# Designing a minibinder against an acyltransferase

The target is 1-acyl-sn-glycerol-3-phosphate acyltransferase from Oscillospiraceae.

Target sequence: MEKRTPIYIFLQEIAQWVIRPFCPFHAQGMEQVPKEGAAIICCNHLGLTDVLRLGFSLKRQIYYMAKAELFRFKPFAAILRGLGAYPVQRGRGDMKAINESKRLIREGHLLGIFPEGHRSKDGLPGHPKAGAVMLSYKYQIPIVPCCIVMHGGGPVKLFHRAEVIFGAPIKPQELQITKGKGSEYRAANHLVWEKILKMREETLKKFS

Starting binder sequence: SLSPETAYDLAKISLAVYIMFTLLAADRKENDDDDDDDDDFVKKLNAIAEYAFAIFMKILKQNPELKKKLLEN

Folding the sequences together gives this model.
Amino acid sequence: MEKRTPIYIFLQEIAQWVIRPFCPFHAQGMEQVPKEGAAIICCNHLGLTDVLRLGFSLKRQIYYMAKAELFRFKPFAAILRGLGAYPVQRGRGDMKAINESKRLIREGHLLGIFPEGHRSKDGLPGHPKAGAVMLSYKYQIPIVPCCIVMHGGGPVKLFHRAEVIFGAPIKPQELQITKGKGSEYRAANHLVWEKILKMREETLKKFS
Amino acid sequence: SLSPETAYDLAKISLAVYIMFTLLAADRKENDDDDDDDDDFVKKLNAIAEYAFAIFMKILKQNPELKKKLLEN
């Protein structure tokens, strides 16, 4: 069955011709993303346009959490849902967001997670949270480490080139989480983040 | 009066422009200091997005089956 939304299919071929002149990018390692089944795309976060560069790098649609406030205006909400966004409310106990994440994983979708939890204002990496490794452990799905860098290493700018790099999938067994303890999550999160940072630094050396 | 193929292509382009410029404008507005000097550039980005959205919605009004496909399911 088709797993892409109607809006994503509608845009996928032509949108690159519109997006690439304004937000140019080159993508590498797309073959490393699993061709089927649920996986987490774990990437550093430079700007809101990251979802465009990541999404149009792949044939498979990536789903992201987005602030529930963005879904108030129905036509815009429909567009956001079509791009793979689903609403999350601030605070604890957001069962709708938890259940939607579970459904997306069980249906074999890609989830995009930016472990920093926010965009970088200066292009430098922030502090990663452990959400990706916790989901990987809970649902036994791989993590694809990914990085986005602007040429020169700065923040996102219009007409400025970016590189999108997908790395080899990290299997949940490689995370060495057995009891689901916080120390295990922190160690696994460090392992994943270090791979992302290494990919970022190698890429910056090529395009500085 | 546009052919269905041309209308669909224009809807695709206008939607992509809307999305991209809305996200670009939102990124620049996230500066939390006294960045009133960037207001003109953000206004231009949002104006482009709003124009593209108007074109997209006009085409959808003229193509109810497409509107249903994209926005109502």

Every structure and outcome here is a computed prediction, and none comes from measurement.

## 1. I13F/L70F

Relative to the starting design, our first parent, is I13F/L70F predicted to bind more tightly or more loosely?

Result: Far more loosely, by prediction. In the parent, binder I13 on helix 1 touches target V18, while binder L70 on helix 3 rests against target P6, I7 and F10. The candidate has no reliable docked position. Bulkier rings may crowd these sites, though we cannot tell which is responsible. The parent stays.

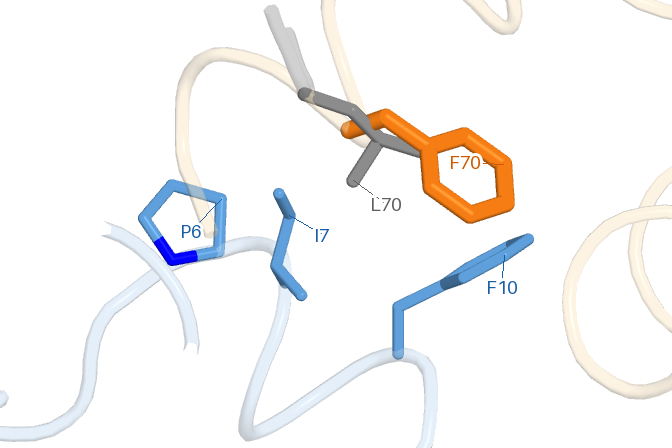
Binder L70F near target P6, I7 and F10, overlaid on the parent's pose, with the old side chain gray, the new one orange and target residues blue. Only one of the repeated predictions is pictured each time, with dashes for its possible hydrogen bonds; some don't hold up in repeat predictions, and the text doesn't count them.

## 2. L15F/A16G

Is predicted binding better after L15F/A16G, or not?

Result: No, it is predicted to be much worse. On helix 1, binder L15 contacts target F10, L11 and I79, and binder A16 contacts target A15 and V18. Enlarging one side chain while removing its neighbour leaves the binder's placement uncertain, so there are no new contacts to explain the loss. We keep the parent.

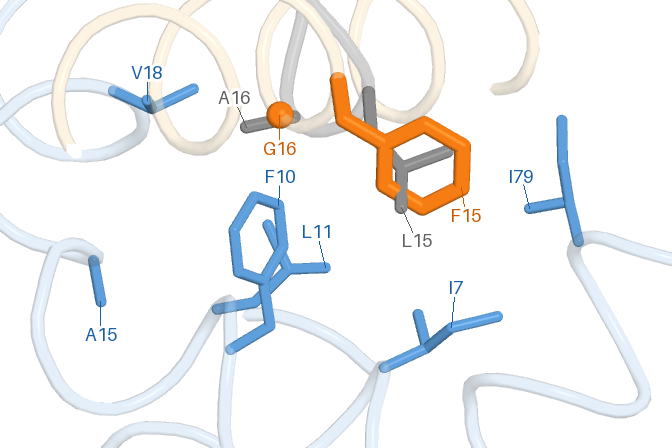
Binder L15F/A16G with target I7, F10, L11, A15, V18 and I79.

## 3. L15A/L23F/L70I

How does L15A/L23F/L70I alter the way the binder recognises the target?

Result: Modelled recognition worsens sharply, and the parent stands. All three binder leucines occupy hydrophobic sites, with L23 on helix 1 meeting target L48 and L52. Alanine removes packing surface, phenylalanine adds bulk, and isoleucine branches closer to the backbone. Any of these could spoil the fit, and no dependable complex emerges.

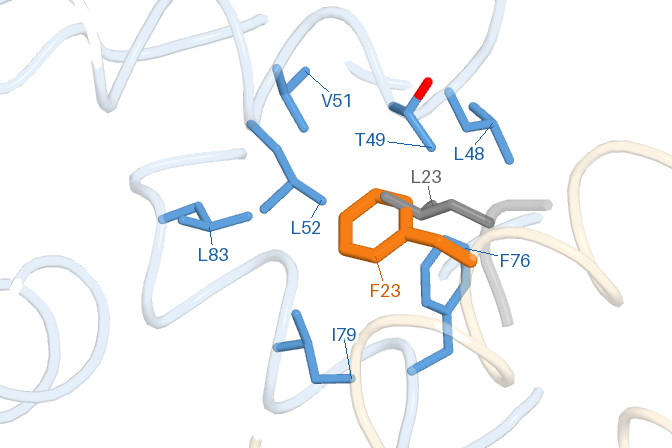
Binder L23F among target L48, T49, V51, L52, F76, I79 and L83.

## 4. Y18V/L71Y

Does Y18V/L71Y compromise predicted binding?

Result: It doesn't; it strengthens predicted binding. On helix 1, binder Y18 lies against target F76 and I79, whereas the smaller valine meets target P75 and I79. On helix 3, binder position 71 trades target A78 for I7.

The whole binder shifts. Its Y8 now touches target F10 and hydrogen-bonds to target E13, which also forms a salt bridge with binder K12. Binder A11, I13 and A16 lose their respective contacts with target F10, A15 and V18. The benefit may come from this reseating, but neither mutation can claim it alone. This candidate becomes the parent.

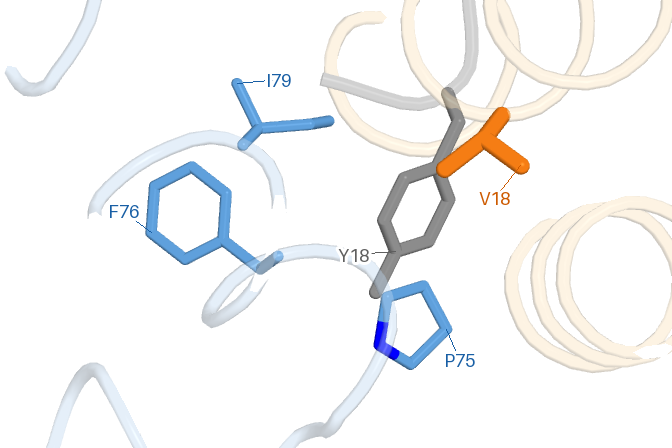
Binder Y18V beside target P75, F76 and I79.

## 5. L15F/A26E/N46K

Should we expect L15F/A26E/N46K to be a tighter or a looser binder than this parent?

Result: Tighter, in the prediction. Binder F15 keeps leucine's contacts with target F10, L11 and I14 and also reaches target A78 and I79, plausibly helping by bridging two hydrophobic patches. On helix 1, binder E26 leans on target L48, which alanine only grazes. On helix 2, binder K46 touches target F73 as asparagine does.

Binder A11 regains target F10 and binder T22 picks up target I79, while binder A49 loses target F73. Notice that L15F also appears in candidate 2, so its value may depend on the pose and accompanying mutations. All three mutations enter the new parent.

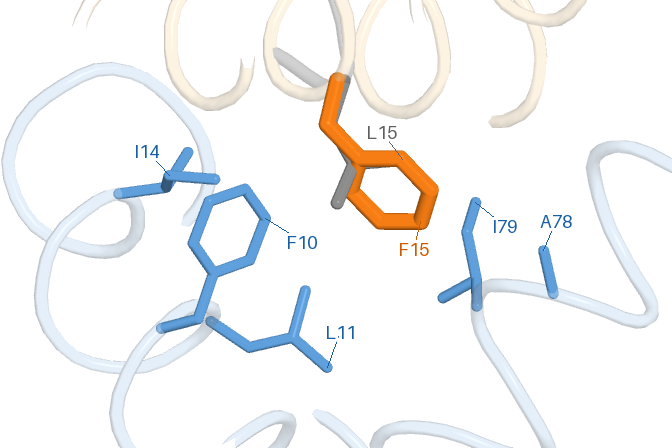
Binder L15F with target F10, L11, I14, A78 and I79.

## 6. L23F/E30D/K46P

Does computed binding get better with L23F/E30D/K46P, or not?

Result: No, computed binding is worse. Binder F23 keeps target F22 and L52 and exchanges target L158 for L48, T49, F76 and I79. Binder D30 retains the salt bridge to target R119, and binder P46 still meets target F73. However, binder I19 and L24 lose target V18 and F22, respectively. The ring may displace its neighbours, or proline may disturb helix 2. We keep the parent.

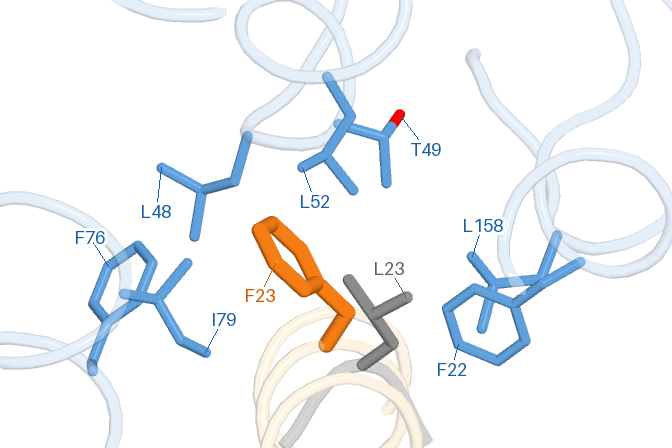
Binder L23F with target F22, L48, T49, L52, F76, I79 and L158.

## 7. M20F/T22H/E26M

What does M20F/T22H/E26M do to recognition of the target?

Result: Predicted recognition worsens, so the parent stays. Along helix 1, binder H22 adds target F73 and binder M26 adds target F76. But binder F20 touches only target F22, where methionine also reaches target V18, and binder V18, L23 and A49 lose contacts too. The new side chains may gain their partners at the expense of existing packing.

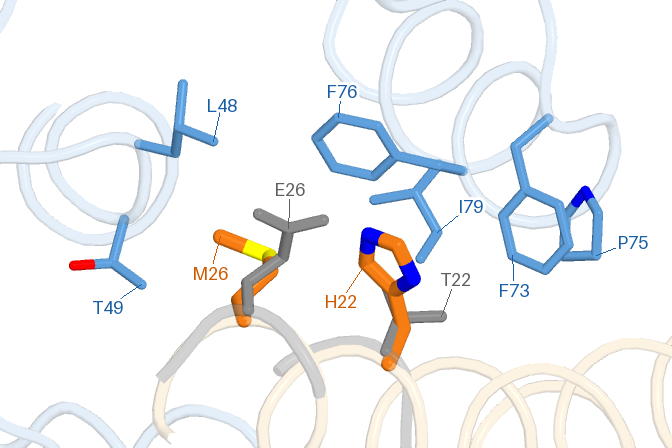
Binder T22H/E26M near target L48, T49, F73, P75, F76 and I79.

## 8. F53L/F56Y

Is modelled binding compromised by F53L/F56Y?

Result: Yes, modelled binding suffers severely. On the parent's helix 2, F53 covers target K74, P75 and A78, while binder F56 meets target F10. The candidate cannot be placed with confidence. Leucine may cover too little surface, or tyrosine may bury an unpaired hydroxyl. Neither mutation is kept.

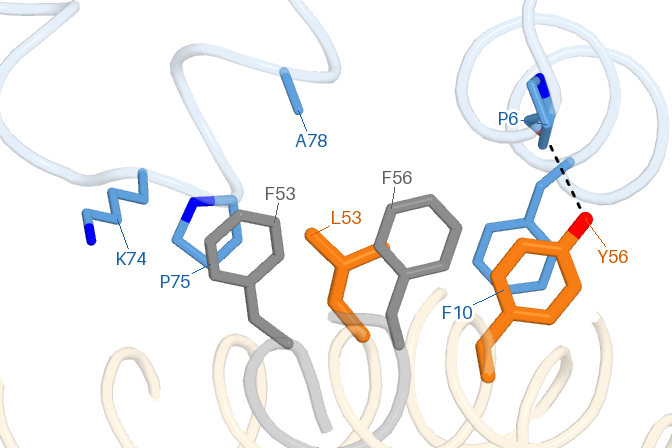
Binder F53L/F56Y with target P6, F10, K74, P75 and A78.

## 9. F15Y/L24Y/F53N

Does F15Y/L24Y/F53N tighten or loosen the predicted hold on the target?

Result: The predicted hold loosens greatly. Binder Y15 keeps target F10, L11 and I14 but no longer spans to A78 and I79. Binder L24 on helix 1 touches target F22 and F159, whereas tyrosine finds no lasting partner. Binder N53 retains only target P75. Each mutation adds polarity against a largely nonpolar surface, a likely mismatch. The parent remains.

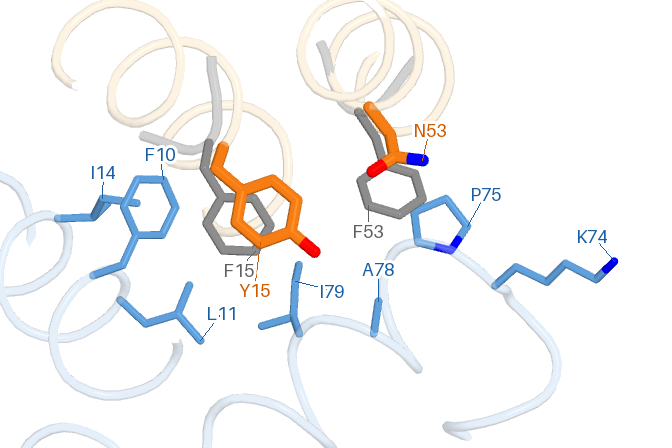
Binder F15Y/F53N with target F10, L11, I14, K74, P75, A78 and I79.

## 10. L24Q/A49M

Is binding expected to be better after L24Q/A49M, or not?

Result: No, it is expected to be far worse, and we keep the parent. Glutamine puts an amide where binder L24 meets two target phenylalanines. On helix 2, methionine needs more room than binder A49 occupies against target P75. Either could be costly, but without a trustworthy bound arrangement this remains inference.

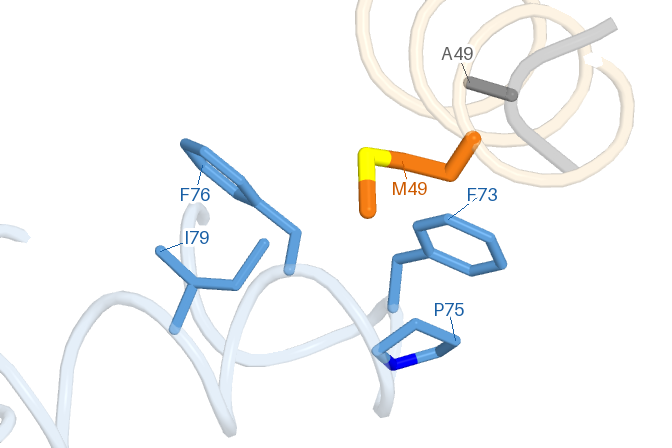
Binder A49M near target F73, P75, F76 and I79.

## 11. A16G/D35S/K46N

How does recognition respond to A16G/D35S/K46N?

Result: Computed recognition is essentially unchanged. Binder position 16 only brushes target I14, W17 and V18 either way, and binder loop position 35 has no persistent contact. Binder N46 still touches target F73, although binder A49 loses target P75. These positions appear tolerant of such changes in this pose, suggesting that lysine is not essential to candidate 5's gain. The parent stays.

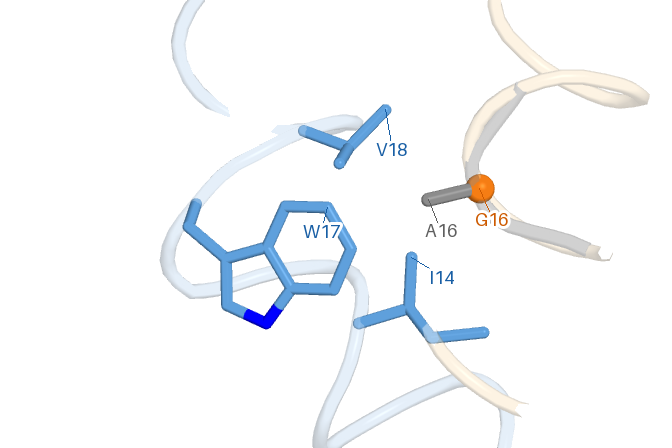
Binder A16G beside target I14, W17 and V18.

## 12. Y8R/F15M

Does Y8R/F15M undermine predicted binding?

Result: Yes, predicted binding falls steeply. In the parent, binder Y8 offers a ring to target F10 and a hydrogen bond to target E13, while binder F15 spans two hydrophobic patches. Arginine could in principle pair with glutamate, and methionine is nonpolar, yet no convincing complex forms. Flexible chains may substitute poorly for these rings. We retain the parent.

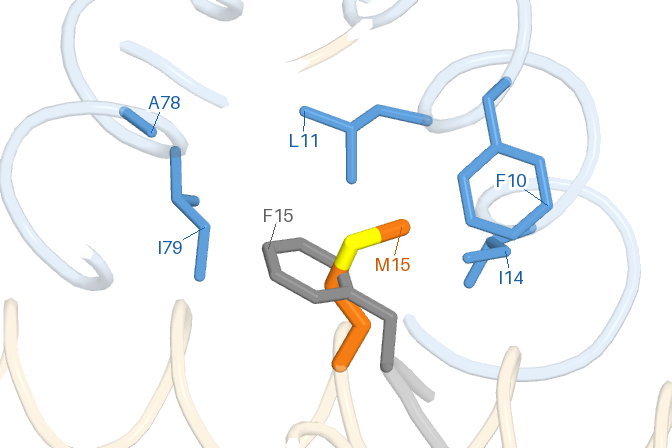
Binder F15M with target F10, L11, I14, A78 and I79.

## 13. L70M/Y71R

Compared with the parent, is L70M/Y71R modelled as tighter or looser?

Result: It is modelled as looser. Binder M70 still touches target I7 and F10 but lacks leucine's backbone-to-backbone hydrogen bond with I7. Binder R71 gives up tyrosine's contact with that same target residue, and binder V18 loses target I79. Helix 3 seems less well anchored, and the parent stands.

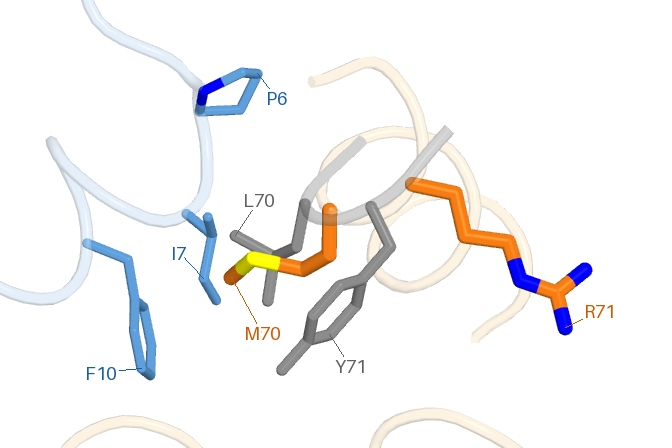
Binder L70M/Y71R near target P6, I7 and F10.

## 14. F15W/N31E/L70M

Does F15W/N31E/L70M improve computed binding, or not?

Result: No, computed binding is much worse. Binder W15 touches the same residues as phenylalanine, and binder position 31 on helix 1 has no stable contact before or after. Binder M70 loses both packing and the hydrogen bond with target I7. Binder A11 loses target F10, while binder E26 gains target F76. Tryptophan may wedge the surfaces apart, though contacts only partly explain so large a drop. The parent stays.

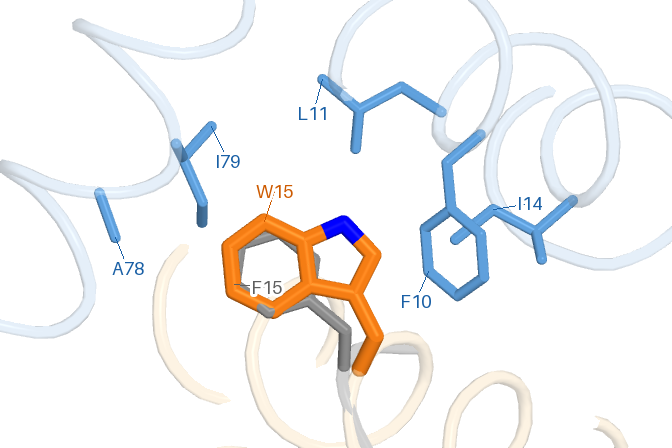
Binder F15W with target F10, L11, I14, A78 and I79.

## 15. Y8F/D27Y/L70Y

How does Y8F/D27Y/L70Y affect recognition of the target?

Result: Predicted recognition deteriorates greatly. Phenylalanine lacks the hydroxyl that binder Y8 offers target E13. Bulky tyrosines replace binder D27, on helix 1 against target L158, and binder L70, against target I7 and F10. The candidate's docking is too uncertain to separate a lost hydrogen bond from crowding. We keep the parent.

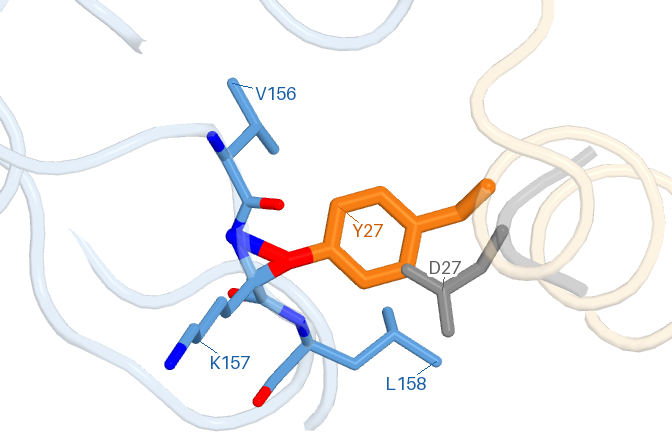
Binder D27Y beside target V156, K157 and L158.

## 16. P4F/T22V/L70I

Is binding expected to suffer with P4F/T22V/L70I?

Result: Yes, the expected loss is large. Binder position 4, early in helix 1, makes no consistent contact either way. Binder position 22 moves from target F76 and I79 to F73. Binder position 70 moves from target I7 and F10 to P6 and I9, losing its backbone hydrogen bond. Even swaps of similar size can apparently shift the fit. The parent remains.

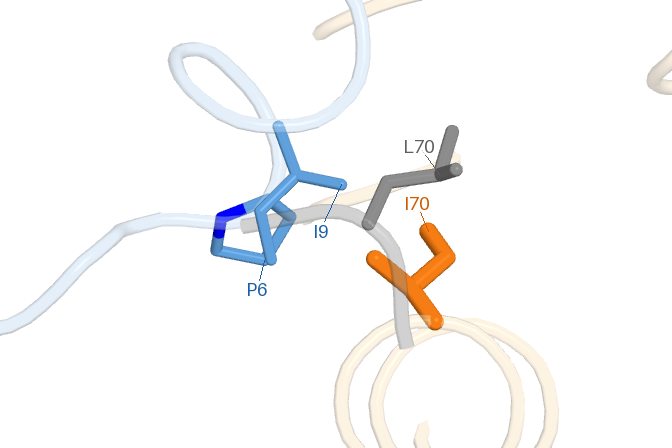
Binder L70I near target P6 and I9, with the parent overlaid on the candidate's pose.

## 17. A16L/I19T/M20Q

Is A16L/I19T/M20Q predicted to be a tighter or a looser binder than the parent?

Result: Much looser, by prediction. On helix 1, binder I19 contacts target V18 and I79, and binder M20 contacts target V18 and F22. Polar replacements probably suit this greasy surface poorly, and leucine may crowd binder position 16. No reliable binding geometry emerges, so the parent is kept.

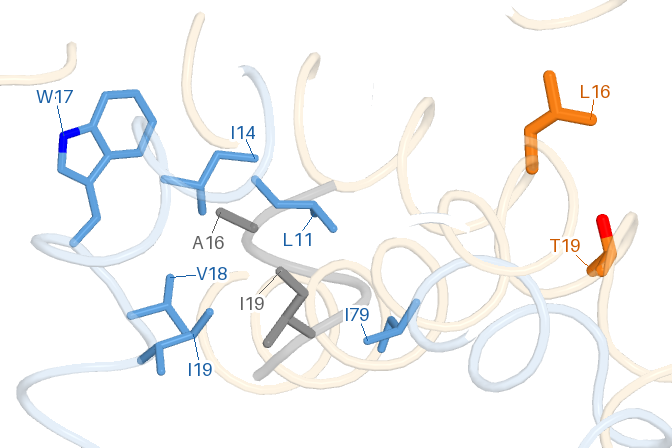
Binder A16L/I19T overlaid on the parent's pose, with target L11, I14, W17, V18, I19 and I79.

## What the target wants

The best design is candidate 5, which carries L15F/Y18V/A26E/N46K/L71Y and is predicted to bind far better than the start, with a confidently modelled interface.

Final binder sequence: SLSPETAYDLAKISFAVVIMFTLLAEDRKENDDDDDDDDDFVKKLKAIAEYAFAIFMKILKQNPELKKKLYEN

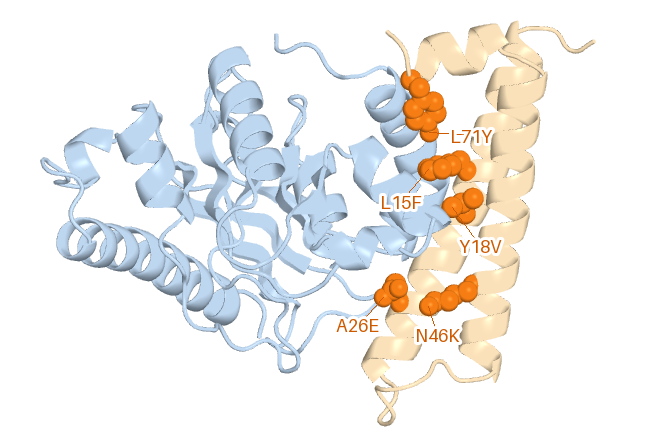
The final complex, with the target pale blue, the binder pale orange and side chains that differ from the start as orange spheres.

The predictions favor a hydrophobic face on binder helix 1. Phenylalanine at position 15 links target F10, L11 and I14 with A78 and I79, in the pose adopted with binder V18 and Y71. Binder I19, M20, L23 and L24 extend that face over target V18, F22, L52 and F159. Polar partners sit at either end: binder Y8 and K12 for target E13, and an acidic residue at binder position 30 for target R119.

On binder helix 2, the favored arrangement is a small A49 with phenylalanines at 53 and 56. On helix 3, binder L70 and Y71 hold target I7, and every candidate replacing that leucine fares worse.

Because the mutations come in groups, individual preferences remain inferences. Taken together, the predictions favor keeping polar groups off the hydrophobic face, keeping proline out of helix 2, and avoiding extra bulk that gains new contacts at the cost of established ones.